# Fitting a nanobody to a clostridial ArsR/SmtB regulator

A protein surface that mixes oily and charged side chains makes competing demands on a binder. Covering the oily groups releases water and is generally favorable, but burying a polar group is costly unless it finds a new partner, and either kind of contact needs a matching shape. Here that problem was posed by a metalloregulatory transcription factor of the ArsR/SmtB family from Clostridium, possibly represented by a single domain.

Target sequence: MKALSDETRVRILNLLMQSELCVGEMEYLLNINQSNASRHLSTLKNASLITYEKNAQWIFYSINKDILEKHPFIRILIDSELTKLDLYIKDREMLQEYKSSGKSCSDLKECN

Starting nanobody: EVQLVESGGGLVQAGGSLRLSCVASGITISNSILAWYRQPPGNERDWVATITGSTTLYADSVKGRFTVSRDNAKNTLYLQMNSLEPEDTATYYCWDFWENIWGQGTLVTVSS

All structures and changes in binding were predicted by computation, and none was checked by experiment. Residues are numbered sequentially along each chain, not by an antibody scheme. Every edit was made in the nanobody, and each mutant was compared with the parent, the leading design at that point.

## The CDR2 and CDR3 loops

The first mutant combined Ser54Arg in CDR2 with Asn100Leu in CDR3. The starting nanobody could not be placed reliably on the target, so neither old residue had known partners. The pair was predicted to be tolerated, with no real gain. The binding mode remained unresolved, and the parent was kept.

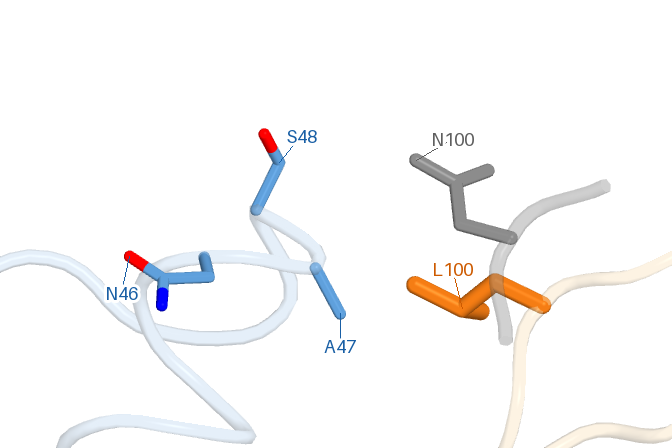
Asn100Leu is shown near target Asn46, Ala47 and Ser48, with the old side chain gray, the new one orange and target residues blue. These views use one predicted model apiece and draw its polar contacts as dashes; the text counts only contacts that most of the models share.

Leu57Met exchanged a branched CDR2 side chain, also without assignable contacts, for a more flexible one. Predicted binding stayed about the same. With still no dependable model of the complex, this said little about the position, and leucine stayed.

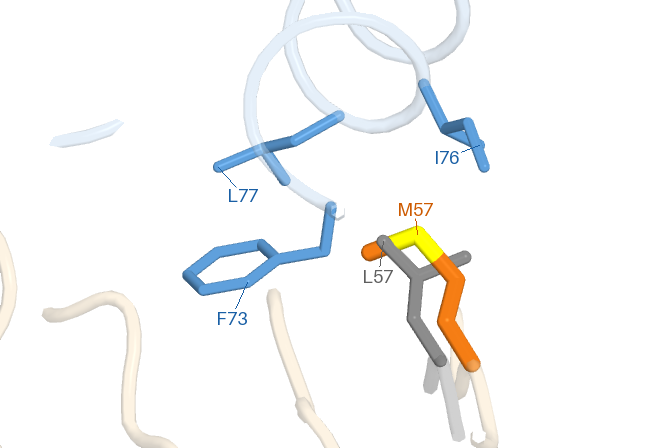
Leu57Met is shown with target Phe73, Ile76 and Leu77.

Phe97Leu/Trp98Phe reduced two adjacent aromatic residues in CDR3, neither with established partners. This mutant was predicted to boost binding greatly and became the parent. A defined complex emerged, in which Leu97 lay against target Leu49 and Ile74, while Phe98 met target Asp6, Arg9, Val10, Leu13, Leu44 and Leu49. Smaller but still hydrophobic side chains may have let the loop settle against this largely oily surface, although the credit could not be divided between the edits.

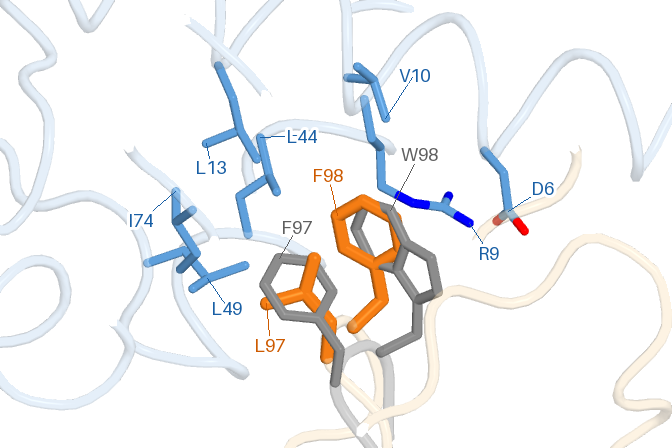
Phe97Leu/Trp98Phe is shown among target Asp6, Arg9, Val10, Leu13, Leu44, Leu49 and Ile74.

## The helical face from His71 to Glu81

Thr55Asn altered a CDR2 residue that only grazed target Leu77 and Glu81. It was predicted to be severely damaging and was discarded. Asn55 brushed target Ser80 and Glu81 instead. Binder Ile33 moved from target Phe73 to Leu77, and binder Trp47 and Leu57 lost their contacts with target Ile76 and Glu81, respectively. Replacing threonine's methyl-bearing branch with a polar amide may have unsettled the neighboring packing.

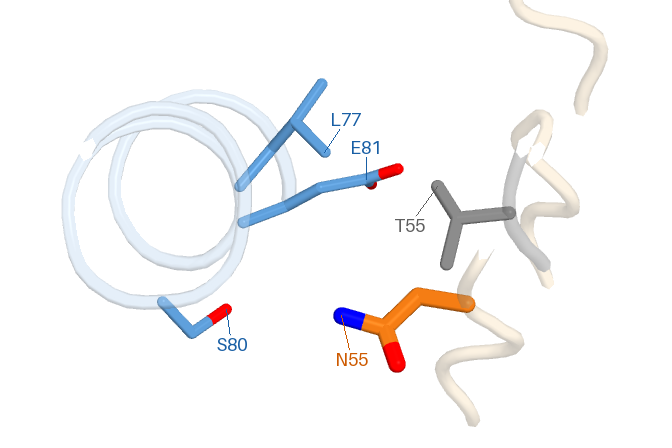
Thr55Asn is shown with target Leu77, Ser80 and Glu81.

Thr55Asp/Trp95Lys changed the same threonine together with a CDR3 tryptophan that rested against target His71 and Phe73. The pair was predicted to diminish binding sharply and was dropped. No reliable complex remained. Aspartate could have been repelled by target Glu81, and lysine could have been a poor substitute for a ring among other rings, but neither effect was isolated.

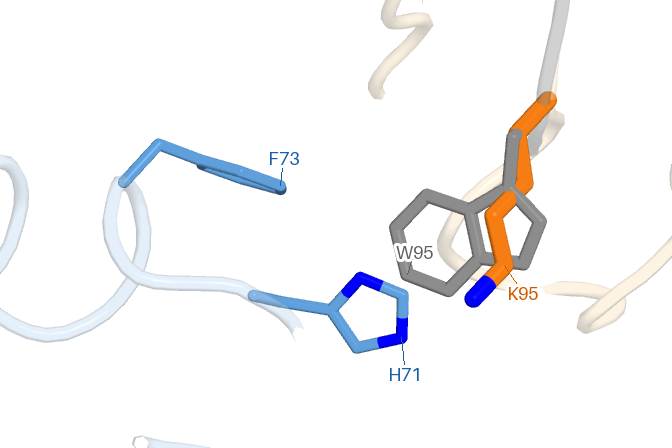
Trp95Lys is overlaid on the parent's pose beside target His71 and Phe73.

In Leu57Lys/Leu97Lys, the first leucine had contacted target Ile76, Leu77 and Glu81, and the second target Leu49 and Ile74. The prediction was for heavy damage, so the parent stood. The nanobody no longer had a definite placement, plausibly because charged groups had been brought to mostly nonpolar surfaces.

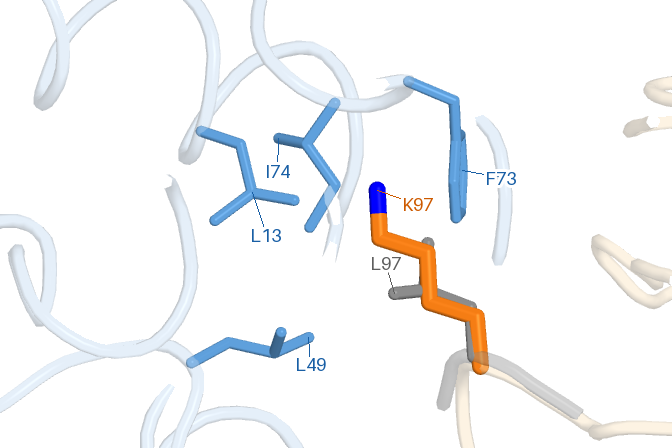
Leu97Lys is superimposed on the parent's pose with target Leu13, Leu49, Phe73 and Ile74.

Trp95Tyr alone replaced the indole that lay against target His71 and Phe73. This was predicted to be advantageous and was carried forward. Tyr95 gave up target Phe73 but kept its contact with His71 and added a hydrogen bond to it. Binder Leu97 now reached both of those target residues. The smaller ring probably made room for the leucine while supplying a polar partner for the histidine. That apparently outweighed losing binder Tyr37's packing against target His71 and binder Asn100's hydrogen bond to the backbone of target Ala47.

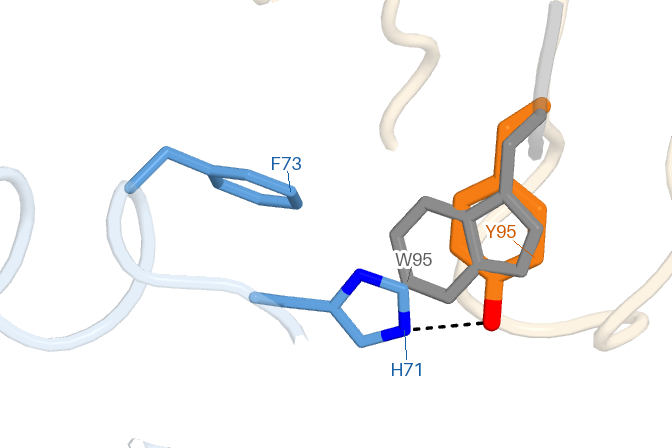
Trp95Tyr is shown beside target His71 and Phe73.

## The surface around Leu49 and Phe73

Ser30Pro/Phe98Leu changed a CDR1 serine that skimmed target Ala3 and Asp6, and the phenylalanine seated against target Asp6, Arg9, Leu44 and Leu49. It was predicted to be very damaging and was not kept. The nanobody shifted, leaving Pro30 without a lasting partner and Leu98 only glancing off target Asn46, Ala47 and Leu49. Binder Asn100 also left target Ala47. Leucine may have been too small to replace the ring, though proline's backbone restraint could have contributed.

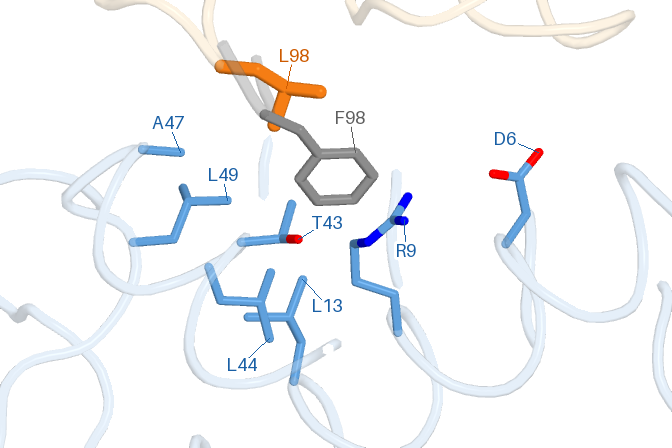
Phe98Leu is shown with target Asp6, Arg9, Leu13, Leu44, Ala47 and Leu49.

Ala35Leu enlarged a CDR1 residue that touched target Phe73. A steep fall in binding was predicted, and alanine was retained. Leu35 touched the same ring, so the contacts did not explain the loss. Crowding was one possibility, since the extra bulk found no new partner.

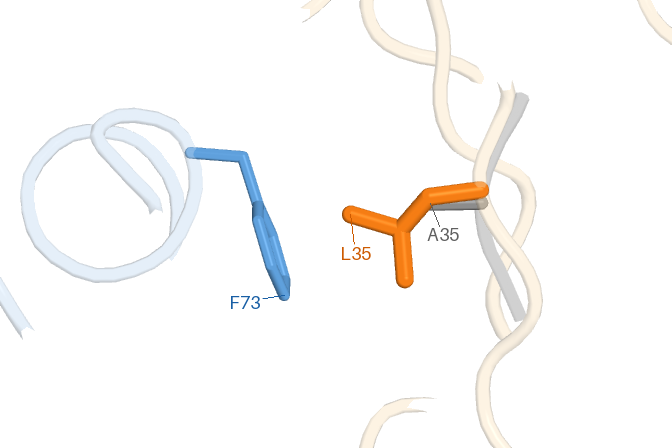
Ala35Leu is shown against target Phe73.

Thr55Tyr/Leu97Gln replaced the threonine at the fringe of target Leu77 and Glu81, and the leucine nestled among target Leu49, His71, Phe73 and Ile74. The mutant was predicted to diminish binding greatly and was set aside. Its position on the target became uncertain. An amide among oily groups was a plausible cause, as was tyrosine's bulk.

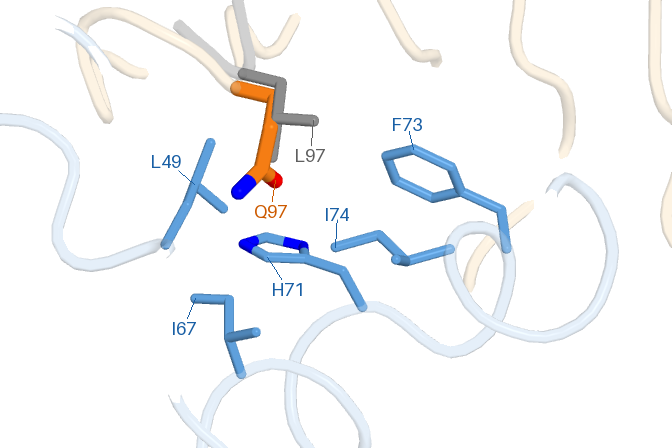
Leu97Gln is laid onto the parent's pose among target Leu49, Ile67, His71, Phe73 and Ile74.

Ile33Val/Phe98Val shortened CDR1's contact with target Val10 and Phe73, and removed the ring beside target Asp6, Arg9, Leu44 and Leu49. Predicted binding dropped markedly, leaving the parent in place. No trustworthy complex was obtained. Both replacements were hydrophobic, which suggested that oiliness was insufficient without the right size and shape.

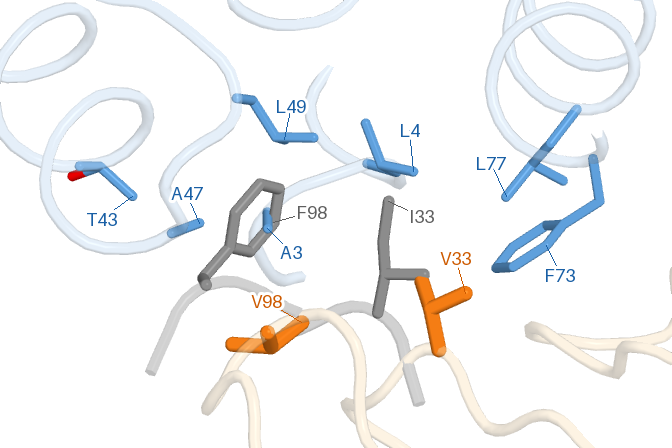
Ile33Val/Phe98Val is shown with target Ala3, Leu4, Thr43, Ala47, Leu49, Phe73 and Leu77.

Ser30Lys/Leu97Asn paired a change at the light contact with target Ala3 and Asp6 with another in the hollow formed by target Leu49, His71, Phe73 and Ile74. It was predicted to be highly damaging and was rejected. The binding mode was again undefined. Lysine, glutamine and asparagine at binder position 97 had now all accompanied this result, hinting at a need for a nonpolar residue, though each came with a second edit.

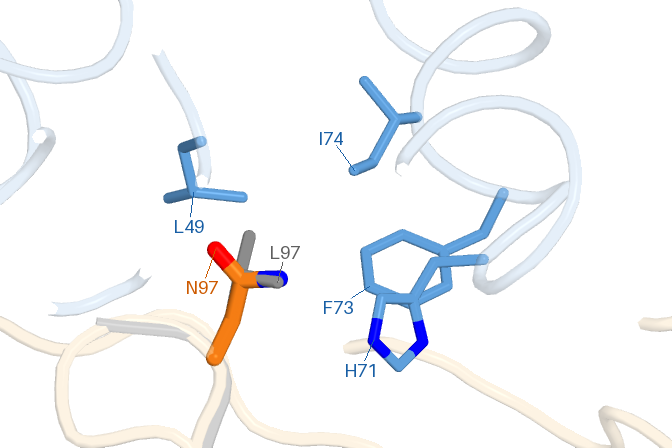
Leu97Asn is overlaid on the parent's pose with target Leu49, His71, Phe73 and Ile74.

Thr52Asn/Leu97Phe altered a CDR2 contact with target Leu77 and restored the original phenylalanine in place of that same leucine. A large loss of binding was predicted, and neither edit survived. Asn52 still met target Leu77, while Phe97 contacted target Leu49, Ile67, His71 and Ile74, but not Phe73. The nanobody moved, gaining a hydrogen bond from its Thr55 to target Lys84 but losing contacts with target Asp6, Pro72 and Glu81. The larger ring may have displaced it, although Asn52 could have shared the blame.

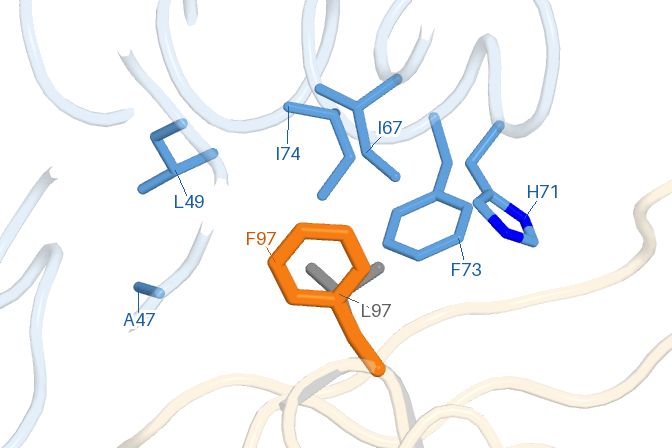
Leu97Phe is shown with target Leu49, Ile67, His71, Phe73 and Ile74, with the parent laid onto the new pose.

## CDR2 and the edges of the site

Ser54Asp put a charge on a residue that made only fleeting contact with target Leu85. It was predicted to be tolerated but offered no clear benefit, so serine stayed. Asp54 had no persistent partner and probably faced water. Elsewhere, binder Tyr37 regained target His71, and binder Phe98 lost target Asp6.

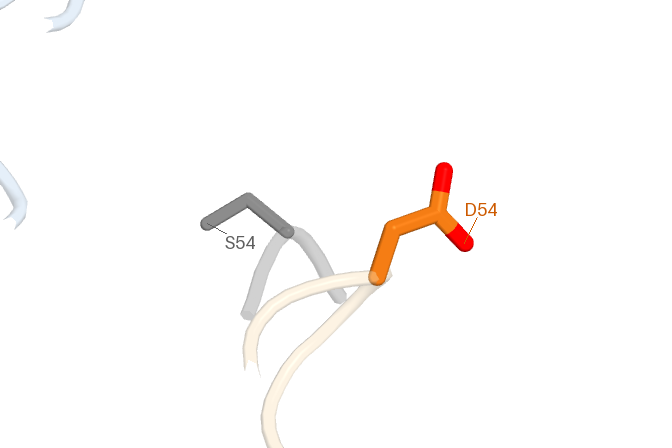
Ser54Asp is shown with the parent laid onto the new pose and no target residue near enough to draw.

Leu57Arg/Leu97Phe replaced the leucine against target Ile76, Leu77 and Glu81, and the one against target Leu49, His71, Phe73 and Ile74. This mutant was predicted to diminish binding substantially and was abandoned. The nanobody docked differently, with Arg57 beside target Leu82. Phe97 lay against target Leu85, Tyr88 and Arg92, and made a backbone hydrogen bond with that arginine. These new contacts apparently could not compensate for the original fit.

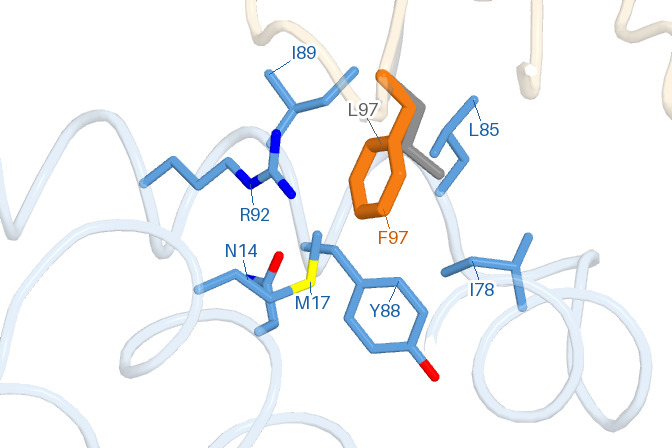
Leu97Phe is shown near target Leu85, Tyr88 and Arg92, with the parent superimposed on the new pose.

Gly53Ser/Thr55Ile changed a CDR2 glycine that made a backbone hydrogen bond with target Asp6, and the threonine loosely adjoining target Leu77 and Glu81. The pair was predicted to boost binding and became the parent. Ser53 kept the backbone bond, added a side-chain hydrogen bond to target Asp6 and touched target Leu4. Ile55 sat firmly against target Leu77, Glu81 and Leu85. Isoleucine keeps threonine's branching but replaces the hydroxyl with hydrocarbon, which probably suited the leucines. Either edit, or both, could have supplied the gain.

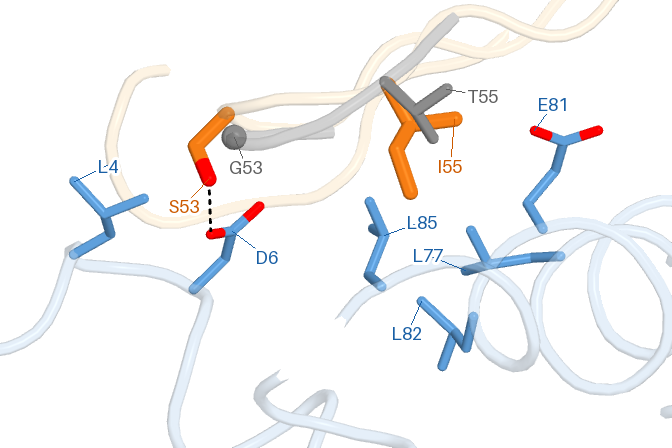
Gly53Ser/Thr55Ile is shown with target Leu4, Asp6, Leu77, Glu81 and Leu85.

## Contacts near Asp6 and Glu81

Ser30Asn/Phe98Met changed a serine that now lacked a stable partner, and the ring against target Asp6, Arg9, Leu44 and Leu49. It was predicted to be damaging and was not adopted. Asn30 remained unengaged, while Met98 kept the ring's partners except Asp6. Binder Trp47 lost target Pro72, and binder Asn100 lost target Ala47. Flexible methionine may have filled the space only imperfectly, though it was not tested alone.

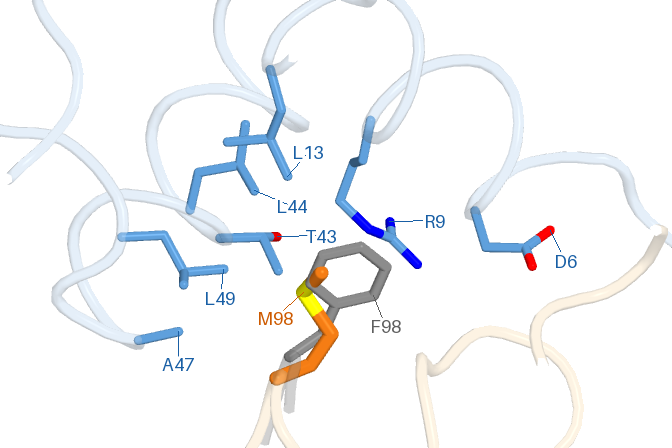
Phe98Met is shown among target Asp6, Arg9, Leu13, Leu44 and Leu49.

Leu57Lys, this time by itself, replaced the leucine against target Ile76, Leu77 and Glu81. It was predicted to be strongly damaging, and leucine was retained. Lys57 formed a salt bridge with target Glu81 and still touched Ile76, but lost Leu77. Binder Ile33 and Leu97 also parted from target Phe73 and His71, respectively. The ion pair probably could not repay the lost hydrophobic packing.

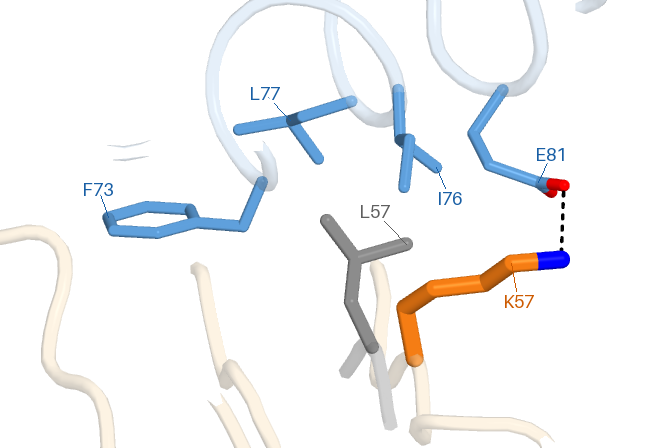
Leu57Lys is shown with target Phe73, Ile76, Leu77 and Glu81.

## What the target asked of a binder

The best design overall carried Gly53Ser/Thr55Ile/Trp95Tyr/Phe97Leu/Trp98Phe. It was predicted to bind far better than the start, through a well-defined interface.

Final nanobody: EVQLVESGGGLVQAGGSLRLSCVASGITISNSILAWYRQPPGNERDWVATITSSITLYADSVKGRFTVSRDNAKNTLYLQMNSLEPEDTATYYCYDLFENIWGQGTLVTVSS

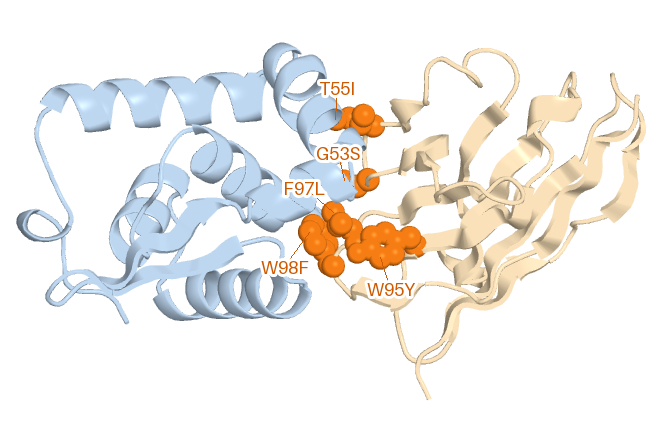
The final complex is shown with the target pale blue, the binder pale orange and side chains differing from the start as orange spheres.

The predictions favored closely fitted hydrophobic side chains at the center. In CDR3, that meant leucine at 97 against target Leu49, His71, Phe73 and Ile74, and phenylalanine at 98 between target Arg9, Leu44 and Leu49. In CDR2, Ile55 and Leu57 covered target Leu77 and its neighbors. Target Phe73 was surrounded by binder Ile33, Ala35, Tyr37, Trp47 and Thr50, with small alanine preferred over leucine at 35.

Polar groups were favored where they met a partner while preserving that packing. Binder Tyr95 and Tyr37 hydrogen-bonded to target His71, binder Ser53 to target Asp6, and binder Asn31 to target Ser5. Binder position 54 accepted a negative charge without benefit.

The predictions argued against asparagine at binder position 55, added bulk at 35, and lysine at 57, even with a salt bridge. Less firmly, because the evidence came from paired edits, they also disfavored polar or aromatic residues at 97 and removal of the ring at 98.